Interviewer: The target is a GP-PDE domain-containing protein from Fusarium, possibly a single domain of it: MNYSEYIADPYRQCAIVAHRGLWKEAPENNLLSIRRAIKAGYNIIEIDVRRTADREFVLLHDITLDRMTGVDRKPEELTLRELISLPLRNRDGGPNNLFTEEKLPSLRGVFELTRNKIYIHLDIKHRHVIPEVLAYAQKMSIEKQVDFWADLKTVDDLAWINANITIHDVPFIARTHLENEDWREQTKLALELKPLICEASFQSISQVNSIKQHFHDARITLWVNTG

The starting binder is a nanobody: QVQLQESGGGLVQAGGSLRLSCAASGRTFGLNPMGWYRQAPGKERELVATIPFFGLTIYADSVRGRFTIARDNAKNTVYLQMNSLNPEDTAVYYCNANLPYYYSGESDNYWGQGTQVTVSS

Predicted complex (target, then binder):
């Protein structure tokens, strides 16, 4: 069952997402935390992706390597080889967490580990990198097991998403902020785009009720983001 | 076969210095990250320093500024210069070689037998 089929299944149990893997006793965004999330029966892992200086990909949430490695540099400034040699601090990092024996992982290593085992929510930190990661996932034949996301706030966002993502027929999550004053416009854009999933933040239950039938009729799965 | 041999441990007074050495086989040393870890009684083994062939040297926060890791690629040897030693540095120090499998993201870790460092007040 591919990702789109899993999400669309009306009999699917509530999906359980491991944010940056299962990192209680392992570094976040790391092969060990991902392996533990798979073993614990999570349905989806969320991981954060950044591009290296030599156009490879690694996992990292922050702008710099400092919190997880003690190095005050951006991953975009270093090669893959330099990055995957870096030891990681345990759990959510910081100077009070000791270094582990785990190293900063490549996206390739993550795709090898997760193939046919778990669905992947790819949080690609820079939107312009999404087309490169998408092509990479296609090359590795994993593009039906992962999703891509982007903000959908404006007509320009819609045009960009269509030109760069949806033309490839891959699982896509539109992120909206329906707690904002322009929420009706964002809702219209989502209904036009018809993404697999619309991730949304809401101000109220009545707001959710006012739109959920429209999304259901459009076959858009609504993911509620409480903040 | 991977083999790592530590030397240079011993007893030293607080404020003193020691230099640890670790000799490795050429295949183990190669282009692989090398490092030092330590384990005090009743504690987990913890990183002291790593030095890759390519990339950045990393020090544990507790030793930064006092310890220096270096590698001599011609001799397949990694060194740890330990200055301003204090009793909390007392531990068995282990040499480490990390042999990564780049396309899988996994790695093998190889360890020496350890060398005792004891810092007295």
């Amino acid at each position: 069952m591919n990702y789109s089929e899993y999400i669309a299944d009306p009999y699917r149990q509530c999906a359980i997402v491991a944010h940056r893997g299962l990192w209680k006793e392992a570094p976040e965004n790391n092969l060990l935390s991902i392996r533990r999330a798979i073993k614990a029966g999570y349905n989806i892992i969320e991981i954060d992706v950044r591009r290296t200086a030599d156009r490879e990909f690694v996992l990292l949430h922050d702008i710099t390597l400092d919190r997880m490695t003690g190095v005050d540099r951006k991953p975009e400034e270093l090669t893959l080889r330099e990055l995957i040699s870096l030891p990681l601090r345990n759990r959510d990092g910081g100077p009070n967490n000791l270094f582990t024996e785990e190293k900063l992982p490549s996206l390739r290593g993550v795709f090898e580990l997760t193939r046919n085992k778990i669905y992947i929510h790819l949080d690609i930190k820079h939107r312009h990198v999404i087309p490169e990661v998408l092509a990479y996932a296609q090359k590795m034949s994993i593009e039906k097991q992962v999703d891509f996301w982007a903000d959908l706030k404006t007509v320009d966002d819609l045009a960009w998403i269509n030109a760069n993502i949806t033309i490839h027929d891959v699982p896509f999550i539109a992120r909206t902020h329906l707690e904002n004053e322009d929420w009706r416009e964002q809702t219209k854009l989502a209904l036009e785009l018809k993404p697999l999933i619309c991730e949304a933040s809401f101000q109220s239950i009545s707001q959710v009720n006012s739109i959920k039938q429209h999304f259901h009729d459009a076959r858009i799965t609504l993911w509620v983001n409480t903040g | 076969q991977v083999q790592l041999q530590e030397s240079g441990g011993g007893l030293v007074q607080a404020g003193g210095s020691l230099r640890l050495s670790c000799a490795a086989s050429g295949r183990t040393f190669g282009l692989n990250p090398m490092g030092w870890y330590r384990q005090a009684p009743g504690k987990e083994r913890e990183l002291v320093a790593t030095i890759p062939f390519f990339g950045l040297t990393i020090y544990a926060d507790s030793v930064r500024g006092r310890f220096t890791i270096a590698r001599d690629n011609a001799k397949n040897t990694v060194y740890l210069q330990m200055n301003s030693l204090n009793p909390e540095d007392t531990a068995v120090y282990y040499c480490n070689a990390n042999l990564p499998y780049y396309y899988s993201g996994e790695s093998d870790n190889y360890w020496g037998q350890g060398t005792q460092v004891t810092v007295s007040s």

How does it sit?

Designer: All structures and outcomes here are computed predictions, and real binding may differ. Numbering is sequential along each chain, not by an antibody scheme.

The nanobody uses both framework and loops. In the framework, Y37 and W111 lie against target E101, R45 forms a salt bridge with it, and D61 pairs with target R89. Binder L47 and I58 cover target P87 and F99. From CDR2, F54 meets target R81, while CDR3 places Y102 on target I84 and Y103 on target R108. This design is our first reference, and each mutation is made on the reference of the moment.

Interviewer: What does Y103G do in CDR3?

Designer: It ranks worse. The tyrosine rests against target R108, and with glycine the model finds no reliable pose. Losing the ring and loosening the backbone could both matter in this version of the loop.

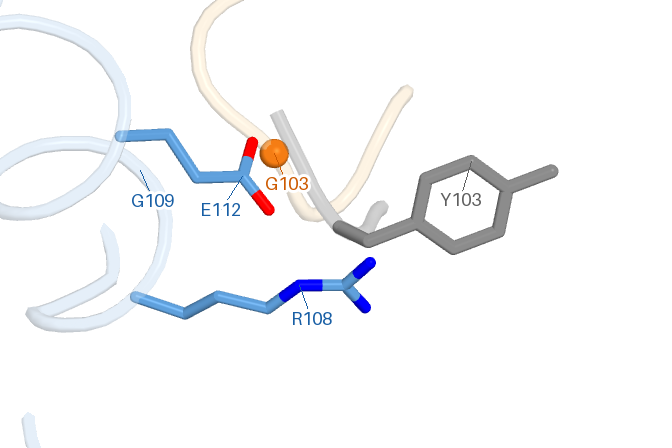
Y103G near target R108, G109 and E112, with the old side chain gray, the new one orange and target residues blue. Only one of the repeated predictions is pictured each time, with dashes for its possible hydrogen bonds; a bond that most other predictions lack is treated as absent in the text.

Interviewer: And next door, S104M?

Designer: Computed binding goes down sharply. The serine only grazes target L31 and G109, and the methionine mutant cannot be placed with confidence. There may be little room for a long side chain.

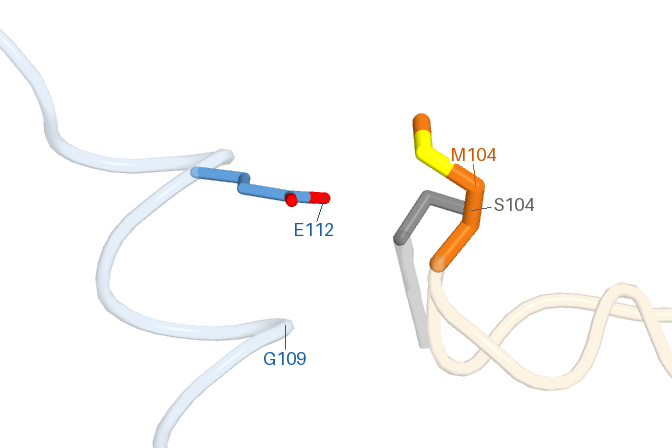
S104M with target G109 and E112.

Interviewer: What about N32D in CDR1?

Designer: It is predicted to be beneficial and becomes the reference. The asparagine has no stable partner, whereas aspartate forms a salt bridge with target R81. The two are nearly the same size, so the negative charge probably explains the gain. Binder P33 also replaces N98 against target K103.

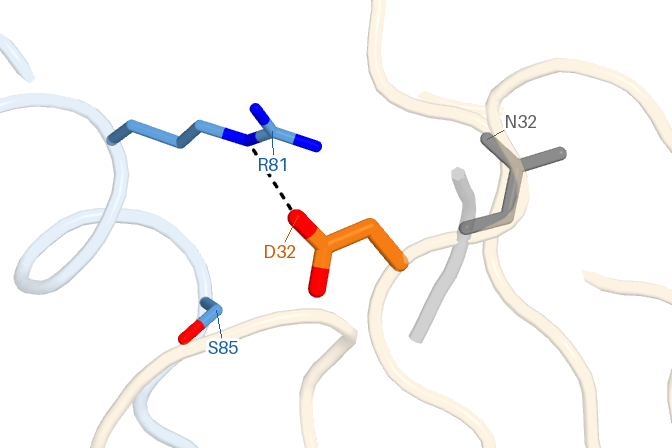
N32D with target R81 and S85.

Interviewer: How does T50S in CDR2 fare?

Designer: It ranks about the same, so T50 stays. Either residue just brushes target P87, suggesting that threonine's methyl group contributes little. Other contacts shift without net benefit: binder P52 gains target S85 and L86, for example, while binder I58 loses L86.

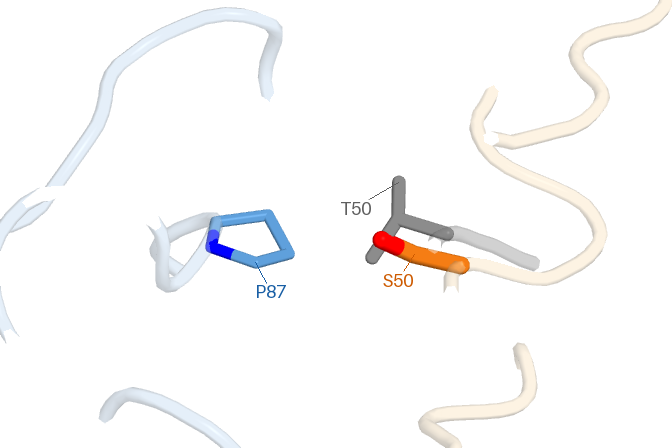
T50S with target P87.

Interviewer: Back in CDR1, D32E?

Designer: That ranks worse. Glutamate keeps the salt bridge and also lies along target R81, but binder Y102 loses its contact with that arginine. The extra length may disturb how the loops fit around R81, so charge alone seems insufficient.

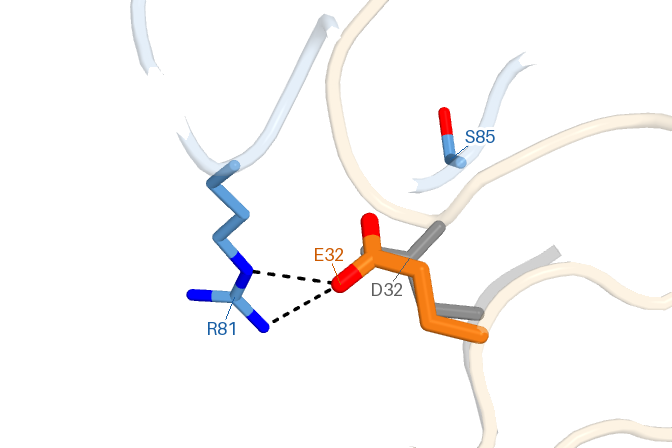
D32E with target R81 and S85.

Interviewer: And D32V?

Designer: It is predicted to be strongly deleterious, with no dependable pose. Valine cannot make aspartate's salt bridge to target R81. The original asparagine is uncharged too, so valine's branched, nonpolar shape may add a penalty of its own.

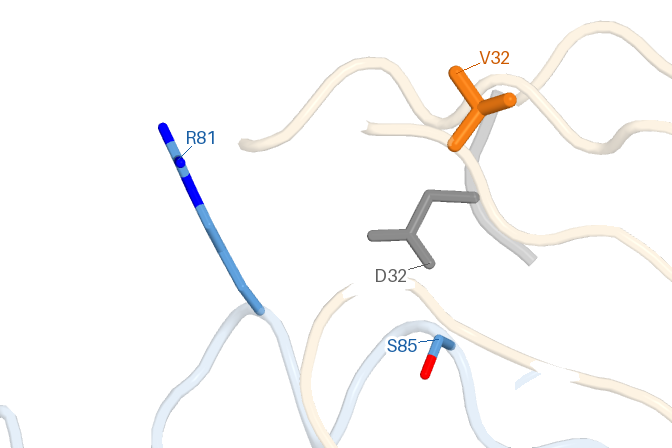
D32V with target R81 and S85.

Interviewer: What happens with D108Y in CDR3?

Designer: It is predicted to be neutral and is not kept. Neither side chain holds a lasting contact with the target. Binder L99, P100 and Y101 pick up contacts and P33 loses target K103, with no overall advantage.

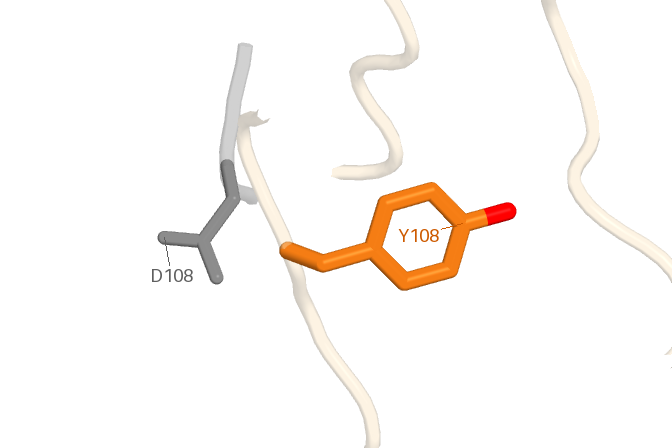
D108Y, with no target residue near enough to draw.

Interviewer: How about P33D in CDR1?

Designer: Computed binding goes up, making N32D+P33D the reference. The proline sits against target S85 and K103. Aspartate instead forms a salt bridge with target R81, and binder D32 gives up its own. The backbone of binder L31 now hydrogen-bonds to R81, and binder P100 settles against R81 and target I84. Position 33 appears to hold the arginine in a way that lets more of the binder gather around it.

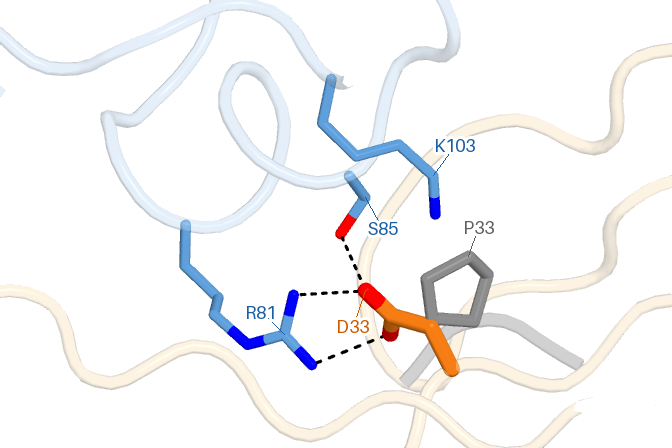
P33D with target R81, S85 and K103.

Interviewer: What does I58L do in CDR2?

Designer: The mutant ranks worse. Isoleucine fits against target L86, P87 and F99, whereas leucine keeps F99 but trades the others for target T69. Both are hydrophobic and equal in size, so the position of the branch probably matters on this patch.

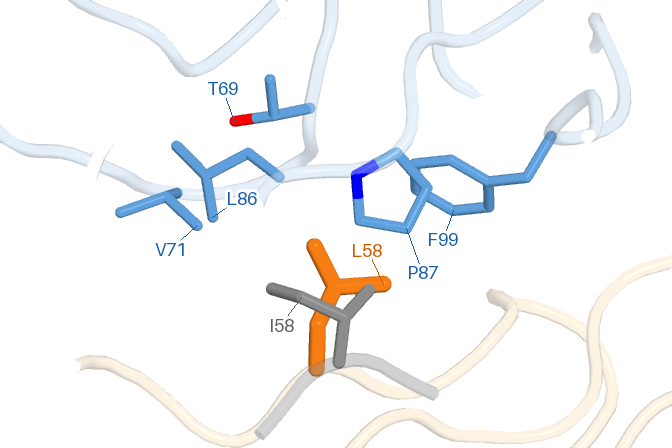
I58L with target T69, V71, L86, P87 and F99.

Interviewer: And L56P in the same loop?

Designer: Computed binding goes down. Proline retains leucine's contact with target V71 and adds target L86, while binder D61 gains target P95. These contacts don't explain the decline, though proline might strain the backbone.

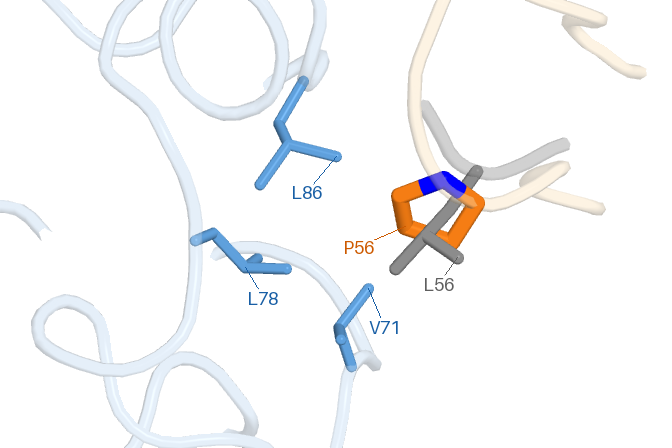
L56P with target V71, L78 and L86.

Interviewer: What about I58L+Y103R+S104K together?

Designer: That mutant ranks far worse. Binder L58 loses target L86. Binder Y103 lies against target R108 and makes a backbone hydrogen bond to it; arginine loses both and brings like charges together. Binder K104 does gain a backbone hydrogen bond to target E112. Repulsion is plausible, but I58L is already unfavorable alone, and the rest of the loss cannot be assigned.

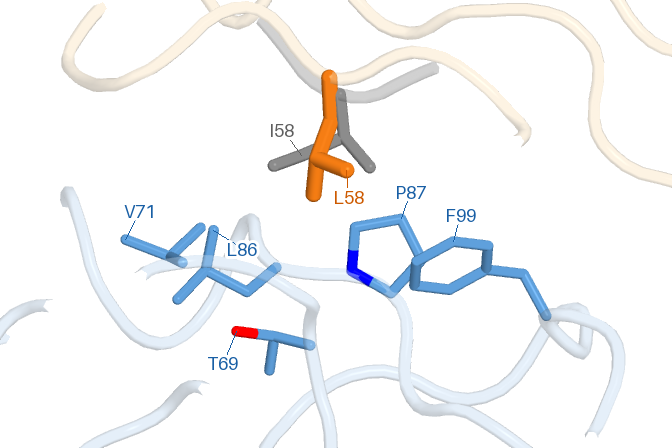
The I58L part of this mutant, with target T69, V71, L86, P87 and F99.

Interviewer: And I58T+P100E+Y102M?

Designer: Computed binding falls steeply, and no trustworthy pose emerges. In the reference, I58 covers the hydrophobic patch, P100 and Y102 both rest on target R81 and I84, and Y102 hydrogen-bonds to R81. The mutant makes position 58 more polar and removes both the proline's rigidity and the tyrosine's ring and hydroxyl. Any of these could be responsible.

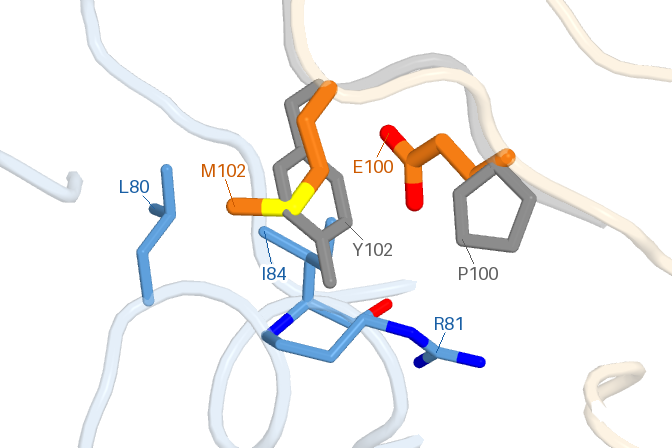
Y102M and P100E laid onto the earlier design's pose, with target L80, R81 and I84.

Interviewer: How does P52A+F53Y+Y103N compare?

Designer: It ranks better, and all three mutations enter the reference. Binder A52, like the proline, only skims target S85. Where F53 hardly reaches target R81, Y53 lies against both R81 and E82, a charged surface that may suit its hydroxyl. Binder N103 gives up the tyrosine's hold on target R108, keeping only a light touch there and on E112. Meanwhile, binder D33 packs against S85, F54 moves from R81 to E82, and I58 exchanges target L86 for V71. No single mutation can take the credit.

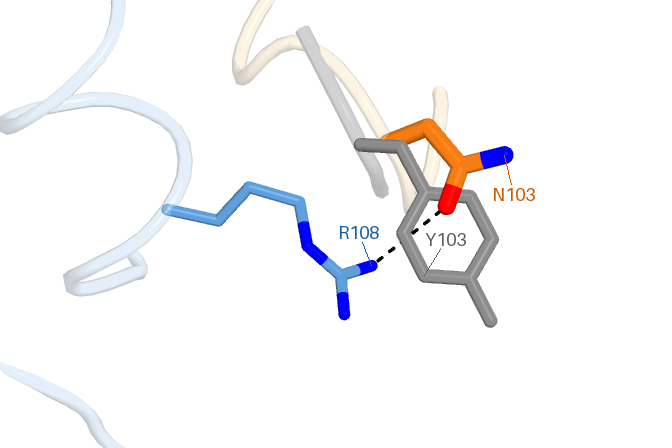
The Y103N part of this mutant, with target R108.

Interviewer: What of D32Y+A52Y+Y102E?

Designer: The combination is predicted to be highly deleterious, leaving the pose uncertain. Binder D32 and A52 only graze target R81 and S85, respectively, and may lack space for large rings. Binder Y102 loses the ring that rests on R81. These effects cannot be separated.

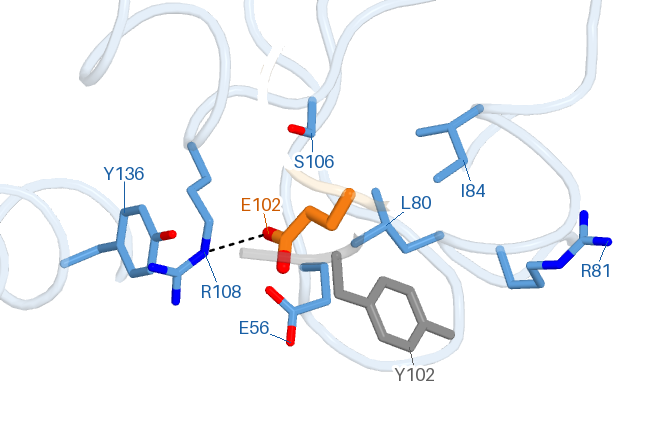
The Y102E part of this mutant, with target E56, L80, R81, I84, S106, R108 and Y136.

Interviewer: What does D33I do?

Designer: It ranks far worse, with no convincing pose. The aspartate forms a salt bridge with target R81 and a hydrogen bond with target S85. Isoleucine's side chain can make neither, which probably accounts for the drop.

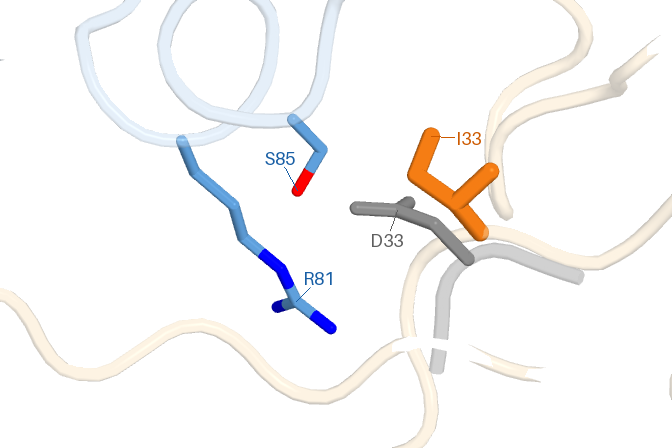
D33I with target R81 and S85.

Interviewer: And N103G?

Designer: Computed binding is essentially unchanged, so N103 stays. Glycine, like asparagine, makes only glancing contacts, including target R108 and E112. Its neighbors gain backbone hydrogen bonds, binder Y102 to target S106 and binder S104 to E112. Since glycine is unfavorable in the starting design, the need for a side chain here seems to depend on the rest of the interface.

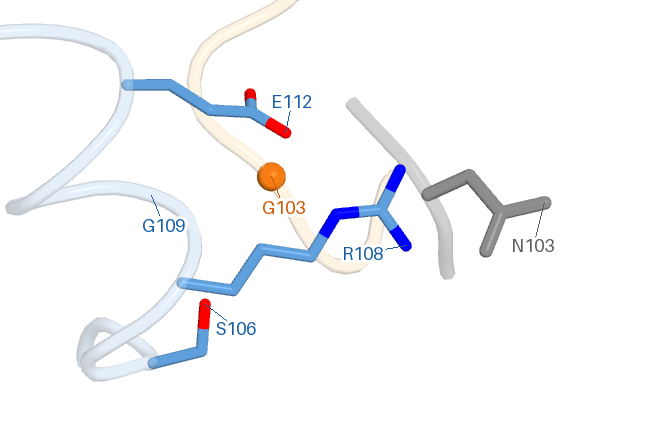
N103G, with the old binder laid onto the new pose, beside target S106, R108, G109 and E112.

Interviewer: What about D33A?

Designer: Computed binding goes down a long way. Alanine still touches target S85 but loses the hydrogen bond to it and the salt bridge to target R81. Binder D32 resumes its bridge to R81, yet binder L31 loses its backbone bond there, Y53 leaves target E82, and L47 leaves target P87. A neighboring acid apparently cannot stand in for D33 in this design.

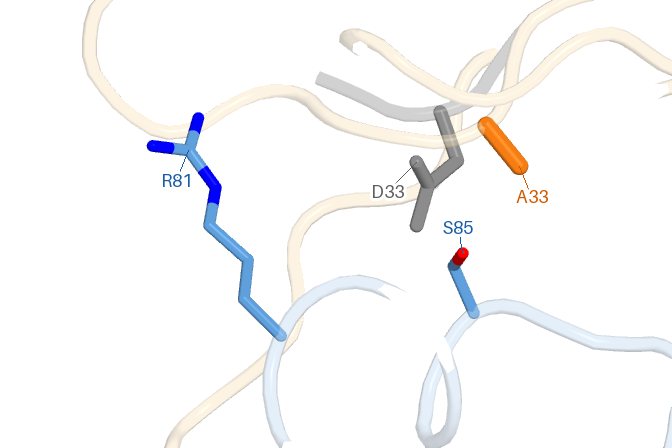
D33A with target R81 and S85.

Interviewer: Which design comes out best overall?

Designer: N32D+P33D+P52A+F53Y+Y103N, which ranks far better than the start and has a confidently predicted interface: QVQLQESGGGLVQAGGSLRLSCAASGRTFGLDDMGWYRQAPGKERELVATIAYFGLTIYADSVRGRFTIARDNAKNTVYLQMNSLNPEDTAVYYCNANLPYYNSGESDNYWGQGTQVTVSS

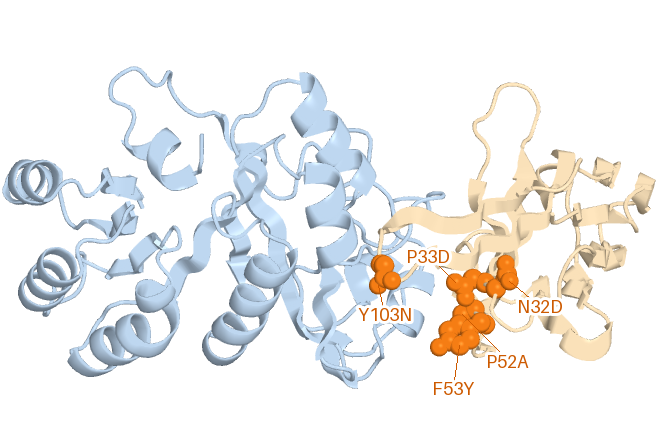
The whole final complex, with the target pale blue, the binder pale orange and side chains that differ from the start as orange spheres.

Interviewer: So what does this target want from a binder?

Designer: The predictions favor a close fit around target R81. That means aspartate at binder position 33, pairing with R81 and hydrogen-bonding to target S85, supported by the backbone of binder L31. Binder Y53, P100 and Y102 surround the arginine and F54 covers target E82, though their individual contributions are not isolated.

On the hydrophobic patch of target V71, P87 and F99, the predictions favor isoleucine at binder position 58, with L47 alongside. Framework Y37, R45 and W111 meet target E101, and D61 pairs with target R89, although those positions are never varied.

They argue against nonpolar replacements for binder D33, glutamate or valine at 32, proline at 56, leucine at 58 and methionine at 104. A positive charge facing target R108 is also suspect, though it appears only in combination.